# Mutating a nanobody against a bacterial secretion system C-terminal sorting domain-containing protein

Target, a bacterial secretion system C-terminal sorting domain-containing protein (possibly a single domain of it): MYQNYPNPFNPSTTLRYSIPKESVVKLKIYNLLGKEVASLVNNSQPAGVYKYSFDGSNLSSGIYFIYLQAGDFVQTRKMTLLK

Starting nanobody: EVQLVESGGGLVQAGGSLRLSCAASGFTYSILTTYWYRQAPGKEREWVAAIDIKGRTDYADSVKGRFTISRDNSKNTVYLQMNSLKPEDTAVYYCNVVEEGRYGNVRWYWGQGTQVTVSS

The predicted pose of the binder on its target:
């Protein structure tokens, strides 16, 4: 999973990842306190490169976690919303 | 070397209190947040409480008003004060620390767990 762009963002950013084989993919956003604030992907995806726009208009400024799960693979990155 | 040491668990009567500690050392970068989780026998691990780098806190509904998370930055230690304990609070309690890494990565660390047993 790549760093989101722009970062910091206001109010929108692009999330980008690649998966090497078909997997059940979960792409979720959490706040720092561990609460889910968005679920962008929760389905099977073929191998490929994916981009999703995330709109933080209804969220407070702060740090958020981008959670990606693809099969057994898990990666988490942070992004910063700066309104 | 990163280390998380949980302590303060034990056996207590219903209605009693315990204070759990999670002492952290060896971190290179900022700790973004610390969580407490618990896992009872035969159940999934459950989020209990959180404290972030700005000192904001939140709790699971099942523990609100009874549990308090706090932090002592001088000791790099996070506490969970558990009051009015119930038998259903019986579980292994884990601290989970999120360290800010380089280039937007984060690192997750888990403590070994400390047993809390509440007798009726």
């Amino acid at each position: 999973m790549y760093q989101n762009y722009p970062n910091p963002f206001n109010p929108s950013t692009t999330l980008r990842y690649s998966i090497p084989k078909e997997s059940v993919v979960k792409l979720k956003i959490y706040n720092l306190l561990g609460k889910e604030v968005a679920s962008l992907v929760n389905n099977s995806q073929p191998a490929g490169v994916y981009k999703y726009s995330f709109d933080g208009s209804n969220l407070s400024s702060g740090i958020y976690f981008i959670y990606l799960q693809a099969g057994d693979f898990v990666q988490t990155r942070k992004m910063t919303l700066l309104k | 070397e990163v280390q998380l040491v949980e302590s303060g668990g034990g056996l207590v009567q219903a209605g009693g209190s315990l204070r759990l500690s999670c002492a952290a050392s060896g971190f290179t970068y900022s700790i973004l947040t610390t969580y407490w989780y618990r896992q009872a026998p035969g159940k999934e691990r459950e989020w209990v409480a959180a404290i972030d780098i700005k000192g904001r806190t939140d709790y699971a509904d099942s523990v609100k008003g009874r549990f308090t998370i706090s932090r002592d930055n001088s000791k790099n230690t996070v506490y969970l004060q558990m009051n009015s304990l119930k038998p259903e609070d019986t579980a292994v309690y884990y601290c989970n620390v999120v360290e800010e890494g380089r280039y937007g990565n984060v690192r997750w660390y888990w403590g070994q767990g400390t047993q809390v047993t509440v007798s009726s």

The site on the target comprises strand residues Ile63, Phe65 and Gln75 to Lys78, together with loop residues Gln3 and Leu32 to Lys35. Numbering runs sequentially along each chain and follows no antibody scheme. Binding has not been measured, and all structures and outcomes below are computed predictions.

Every mutation is in the nanobody. Each round is built on and compared with the current lead, initially the starting sequence.

## Round 1: Gly104→Asp

Gly104, in CDR3, forms a backbone-to-backbone hydrogen bond with target Lys78. The predicted effect of Gly104→Asp is about neutral for binding, and the lead is unchanged.

Aspartate keeps that bond, adds a salt bridge to Lys78 and hydrogen bonds to the target's Gln3 and Asn7. These additions may only offset the cost of stripping water from a charged group.

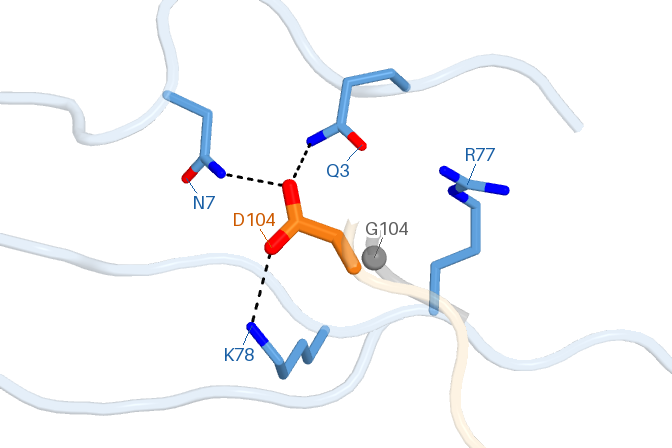
Gly104→Asp near target Gln3, Asn7, Arg77 and Lys78, with the old side chain gray, the new one orange and target residues blue. Throughout, dashed lines are the polar contacts of just the one model drawn; only those that persist from model to model count as bonds in the text.

## Round 2: Tyr103→Ala

Tyr103, in CDR3, hydrogen bonds to target Arg77 through its own backbone. By the model's reckoning, the Tyr103→Ala variant is about as good a binder as the current lead, which stays in place.

Alanine retains the bond, suggesting that the aromatic ring contributes little.

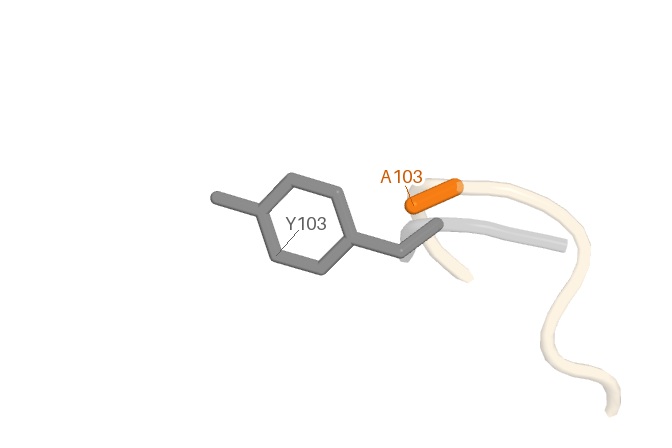
Tyr103→Ala, with no target residue close enough to be drawn.

## Round 3: Leu32→Met

The nanobody's Leu32, in CDR1, rests against target Phe65. Once Leu32→Met is introduced, the predicted interaction weakens, and the mutation is dropped.

The variant cannot be placed reliably on the target. Methionine is also hydrophobic, but its longer, more flexible chain may fit the ring less well than branched leucine.

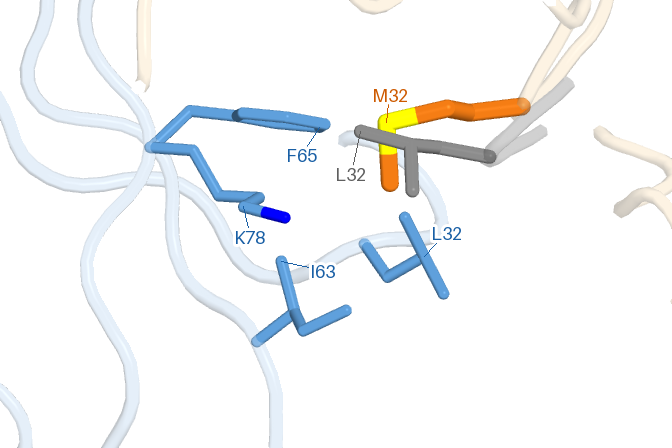
Leu32→Met with target Leu32, Ile63, Phe65 and Lys78.

## Round 4: Leu32→Pro/Gly104→Arg

This pair alters the CDR1 contact with target Phe65 and the CDR3 residue whose backbone bonds to target Lys78. It would seem that Leu32→Pro/Gly104→Arg leaves predicted affinity much lower, so neither mutation is kept.

No dependable binding arrangement emerges. Proline could distort CDR1, and arginine could be repelled by the target's Arg77 and Lys78, but the effects cannot be separated.

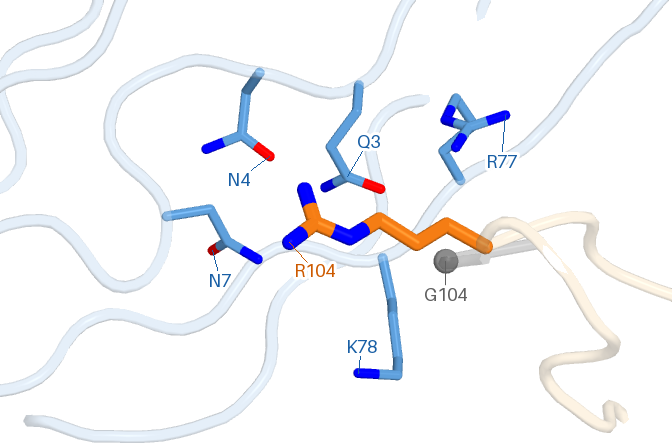
Gly104→Arg, with the variant laid onto the earlier design's pose, near target Gln3, Asn4, Asn7, Arg77 and Lys78.

## Round 5: Asp52→Tyr

Asp52, in CDR2, lies against the target's Leu32 and Leu33. In the model, Asp52→Tyr sharply reduces binding, and it is discarded.

The position of the nanobody becomes uncertain. Although an aromatic ring might seem a good partner for leucines, there may be too little room for one here.

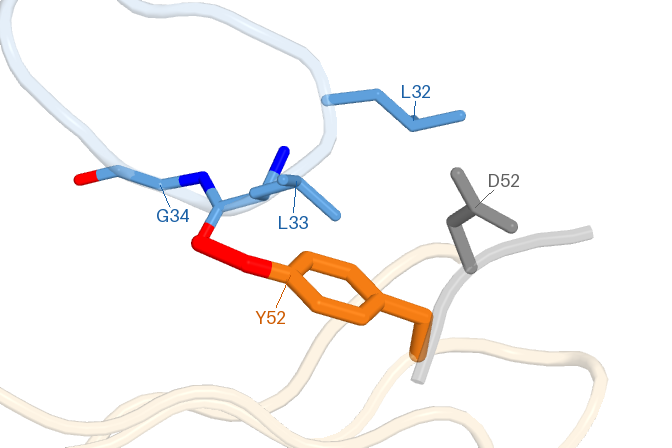
Asp52→Tyr with target Leu32, Leu33 and Gly34.

## Round 6: Tyr103→Gly

This mutation removes the whole side chain from the CDR3 residue whose backbone bonds to target Arg77. Predicted binding after Tyr103→Gly is essentially unchanged, and the lead keeps its tyrosine.

The bond survives, as it does with alanine, so this position appears to act through its main chain.

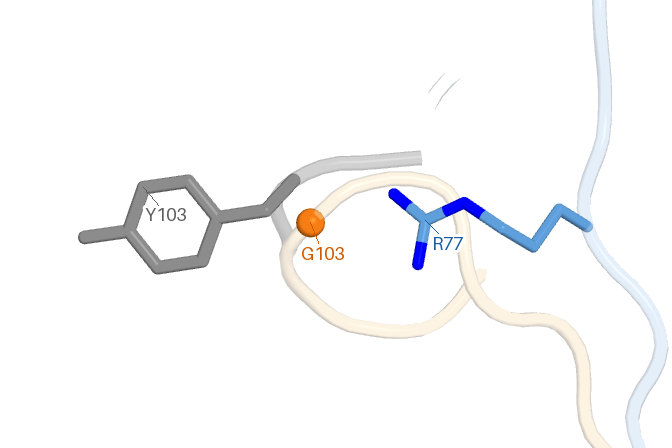
Tyr103→Gly with target Arg77.

## Round 7: Ala50→Phe

Ala50, in CDR2, sits against target Leu33. The computed effect of Ala50→Phe is strongly unfavorable for binding, and alanine is retained.

The model finds no convincing complex. A methyl group probably leaves space for Leu33 that a phenyl ring would occupy.

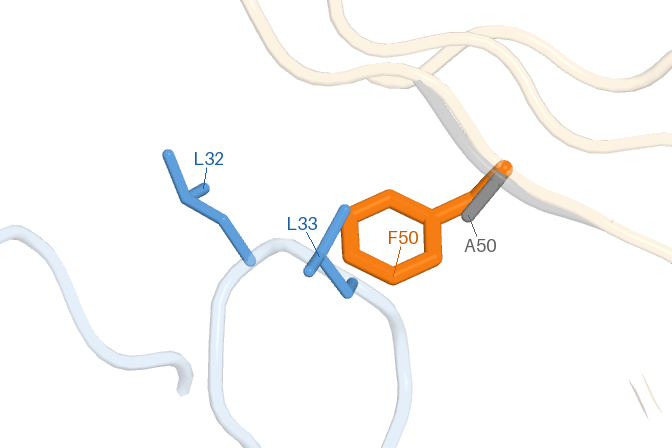
Ala50→Phe, with the variant laid onto the earlier design's pose, beside target Leu32 and Leu33.

## Round 8: Tyr35→His/Tyr103→Phe

Tyr35, assigned to CDR1, hydrogen bonds to the backbone of target Leu32 and contacts target Leu33 and Gly34, while the Tyr103 backbone bonds to target Arg77. The model rates the Tyr35→His/Tyr103→Phe variant a far weaker binder than the current lead, and it is set aside.

Its placement is unreliable. Since position 103 tolerates alanine and glycine, suspicion falls on the shorter histidine, which may not reach the target backbone. That mutation is not tested alone, however.

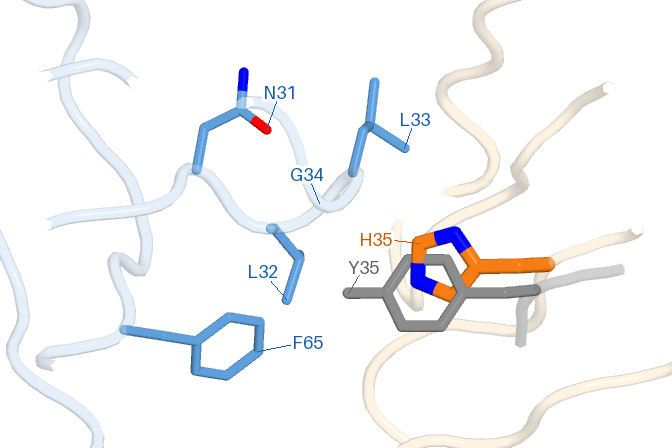
Tyr35→His with target Asn31, Leu32, Leu33, Gly34 and Phe65.

## Round 9: Glu100→Trp

Glu100, in CDR3, lies along target Lys78 and forms a salt bridge with it. With Glu100→Trp in place, the modelled interaction weakens greatly, and the lead stands.

No trustworthy bound structure results. Tryptophan removes the negative charge and adds bulk, either of which could account for the loss.

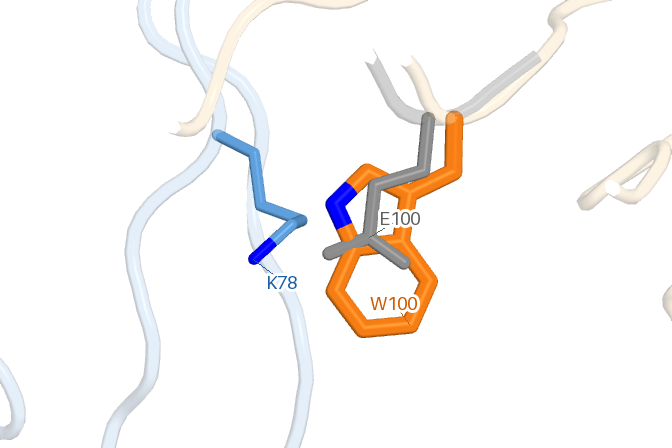
Glu100→Trp with target Lys78.

## Round 10: Thr33→Ala

Thr33, in CDR1, hydrogen bonds to the backbone of target Leu32 and contacts both that residue and target Phe65. Thr33→Ala appears to leave predicted affinity higher, and the variant becomes the current lead.

Alanine loses the hydrogen bond and only grazes target Leu32. Elsewhere, nanobody Trp108 gains contact with target Phe65, and nanobody Asp58 loses contact with target Leu33. The smaller residue may let the surfaces settle together differently, outweighing the lost bond.

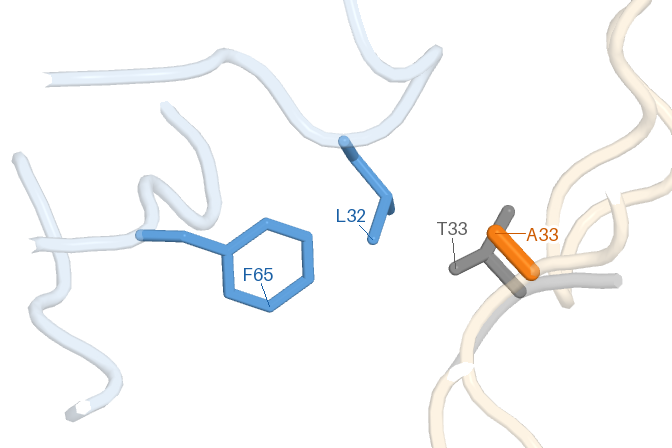
Thr33→Ala with target Leu32 and Phe65.

## Round 11: Ala33→Pro

The new Ala33 in CDR1 makes only glancing contact with target Leu32. Ala33→Pro is predicted to reduce binding severely, so alanine stays.

The variant has no well-defined position on the target. Proline restricts the backbone and lacks an amide hydrogen, which may disturb the neighboring nanobody residues Leu32 and Tyr35.

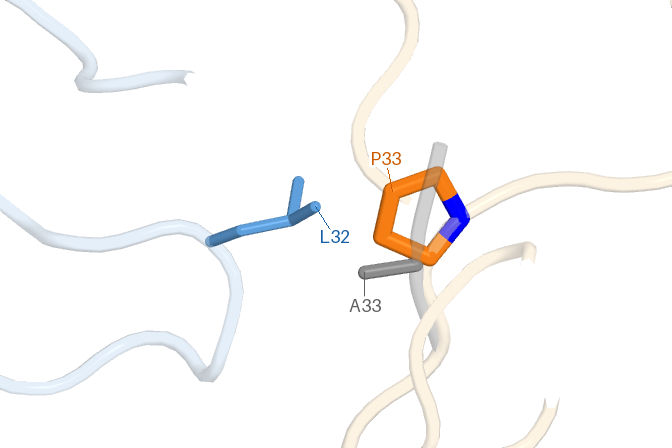
Ala33→Pro, with the variant laid onto the earlier design's pose, beside target Leu32.

## Round 12: Val98→Ser

Val98, near the start of CDR3, presses against target Phe65. Modelled binding after Val98→Ser is improved, and the mutation joins Ala33 in the current lead.

Serine scarcely reaches Phe65, so the contacts do not explain the gain. One possibility is that a smaller, unbranched side chain relieves crowding around the ring.

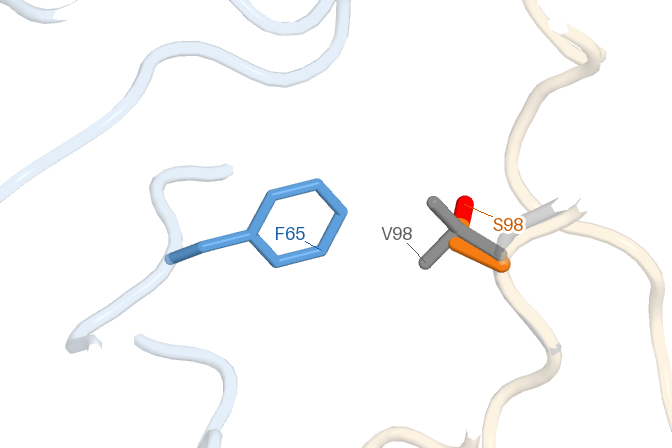
Val98→Ser with target Phe65.

## Round 13: Glu100→Asp/Trp108→Phe

Both positions are in CDR3. Glu100 forms a salt bridge with target Lys78, while Trp108 now contacts the target's Phe65 and Thr76 and hydrogen bonds to the latter. The predicted effect of Glu100→Asp/Trp108→Phe is favorable for binding, and both mutations enter the current lead.

Aspartate preserves the salt bridge and the packing against Lys78. Phenylalanine stays against Phe65 and Thr76 but gives up the hydrogen bond. Smaller side chains of similar chemistry may fit better, though neither mutation can be credited individually.

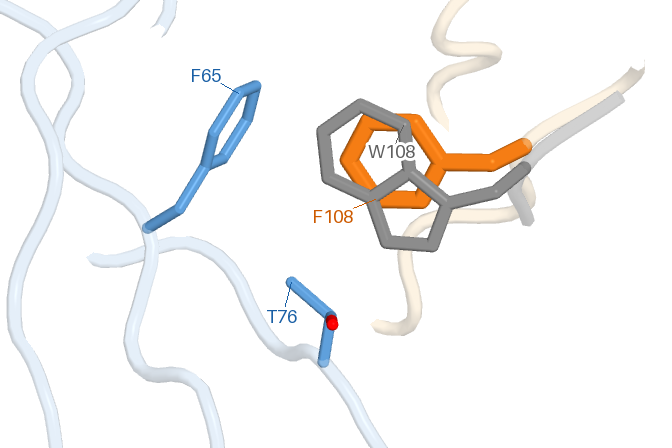
Trp108→Phe with target Phe65 and Thr76.

## Round 14: Lys54→Glu

Lys54, in CDR2, has no persistent contact with the target. According to the model, the Lys54→Glu variant binds about as well as the current lead, and it is not adopted.

Glutamate likewise finds no lasting partner, which probably explains why reversing the charge matters so little.

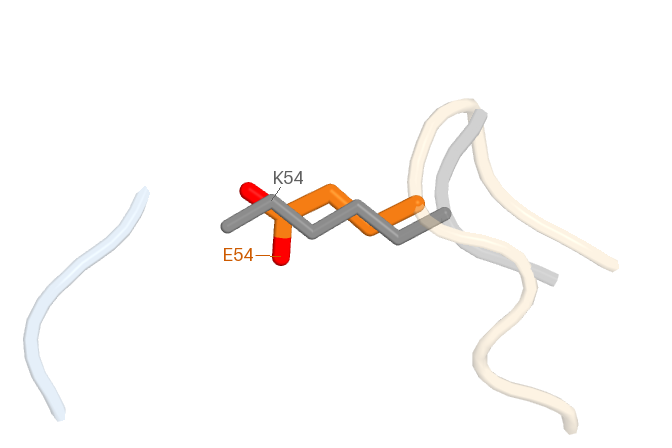
Lys54→Glu, with no target residue near enough to be shown.

## Round 15: Tyr29→Gly

Tyr29, in CDR1, does not consistently touch the target. After Tyr29→Gly is introduced, the predicted interaction persists much as before, and the lead is unchanged.

Glycine makes no regular contact either, although nanobody Ser98 now rests against target Phe65. The tyrosine ring seems dispensable for this interface.

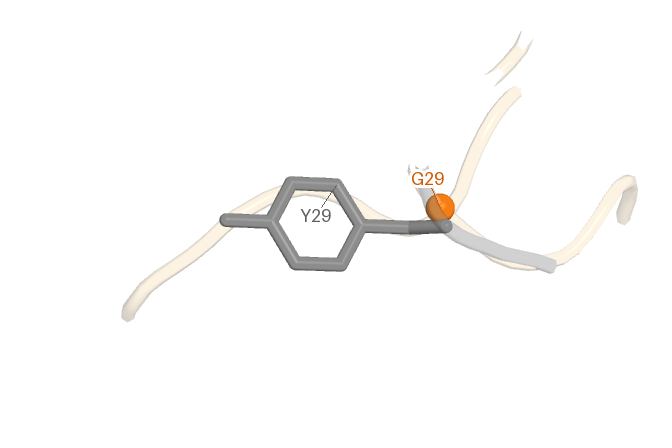
Tyr29→Gly, with no target residue within drawing range.

## Round 16: Val106→Tyr

Val106, in CDR3, contacts the target's Phe65, Thr76, Arg77 and Lys78 and forms a backbone-to-backbone hydrogen bond with Thr76. It would seem from the model that Val106→Tyr leaves affinity far lower, and valine is kept.

Tyrosine touches the same residues, but a hydrogen bond to the Arg77 backbone replaces the one to Thr76. Nanobody Ala33 gains packing on target Leu32, while nanobody Leu32 loses Phe65, Asp100 loses its packing on Lys78, and Tyr103 loses its bond to Arg77. The large ring probably pushes CDR3 out of alignment with the target strand.

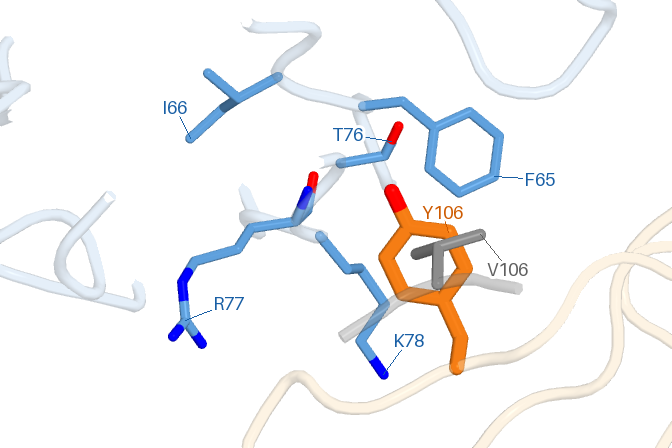
Val106→Tyr with target Phe65, Ile66, Thr76, Arg77 and Lys78.

## Round 17: Arg56→Trp/Ser98→Ile

Arg56, in CDR2, brushes the target's Leu32 and Leu33, and Ser98, in CDR3, lightly touches target Phe65. Together, Arg56→Trp/Ser98→Ile reduce predicted binding, and neither is carried forward.

Tryptophan only skims Leu33, while isoleucine packs against Phe65. Nanobody Tyr35 gains a hydrogen bond to the backbone of target Gly34, but Val106 loses contact with target Arg77 and Phe108 with target Phe65. Renewed crowding at position 98 would agree with round 12, although the tryptophan may also contribute.

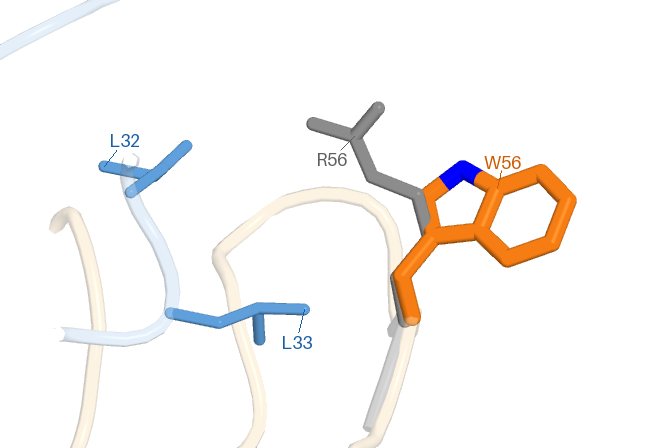
Arg56→Trp with target Leu32 and Leu33.

## The best design and what the target favors

The best design is the lead from round 13, carrying Thr33→Ala/Val98→Ser/Glu100→Asp/Trp108→Phe. It is predicted to bind far better than the starting nanobody, with moderate confidence in the modelled interface.

Final nanobody: EVQLVESGGGLVQAGGSLRLSCAASGFTYSILATYWYRQAPGKEREWVAAIDIKGRTDYADSVKGRFTISRDNSKNTVYLQMNSLKPEDTAVYYCNVSEDGRYGNVRFYWGQGTQVTVSS

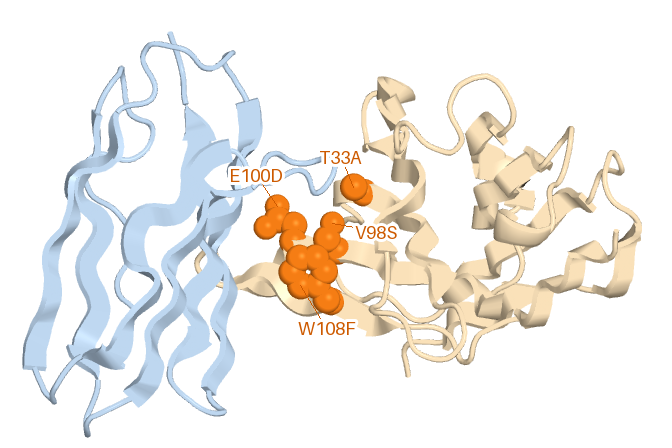
The whole final complex, with the target pale blue, the nanobody pale orange and side chains that differ from the start shown as orange spheres.

The target loop from Leu32 to Lys35 is held by nanobody Tyr35 and framework Trp47, which hydrogen bond to its backbone, by Ala50 and Asp52, which meet its leucines, and by a salt bridge from Asp58 to Lys35. The predictions favor keeping positions 50 and 52 small and, less certainly, retaining tyrosine at 35.

Around target Phe65, they favor hydrophobic contacts from nanobody Leu32, Val106 and Phe108, with small residues nearby: alanine at 33 and serine at 98. Along the target strand from Gln75 to Lys78, the modelled interface rests on backbone hydrogen bonds from positions 103, 104 and 106, hydrogen bonds from Asn105, and an acidic residue at 100 facing Lys78. Positions 29, 54 and 103 tolerate the single substitutions tried.

The predictions argue against large aromatic residues at 50, 52, 100 and 106, proline at 33, and methionine at 32. Overall, they favor compact side chains that preserve the backbone pairing and the salt bridge to Lys78 over substitutions that merely add bulk or contacts.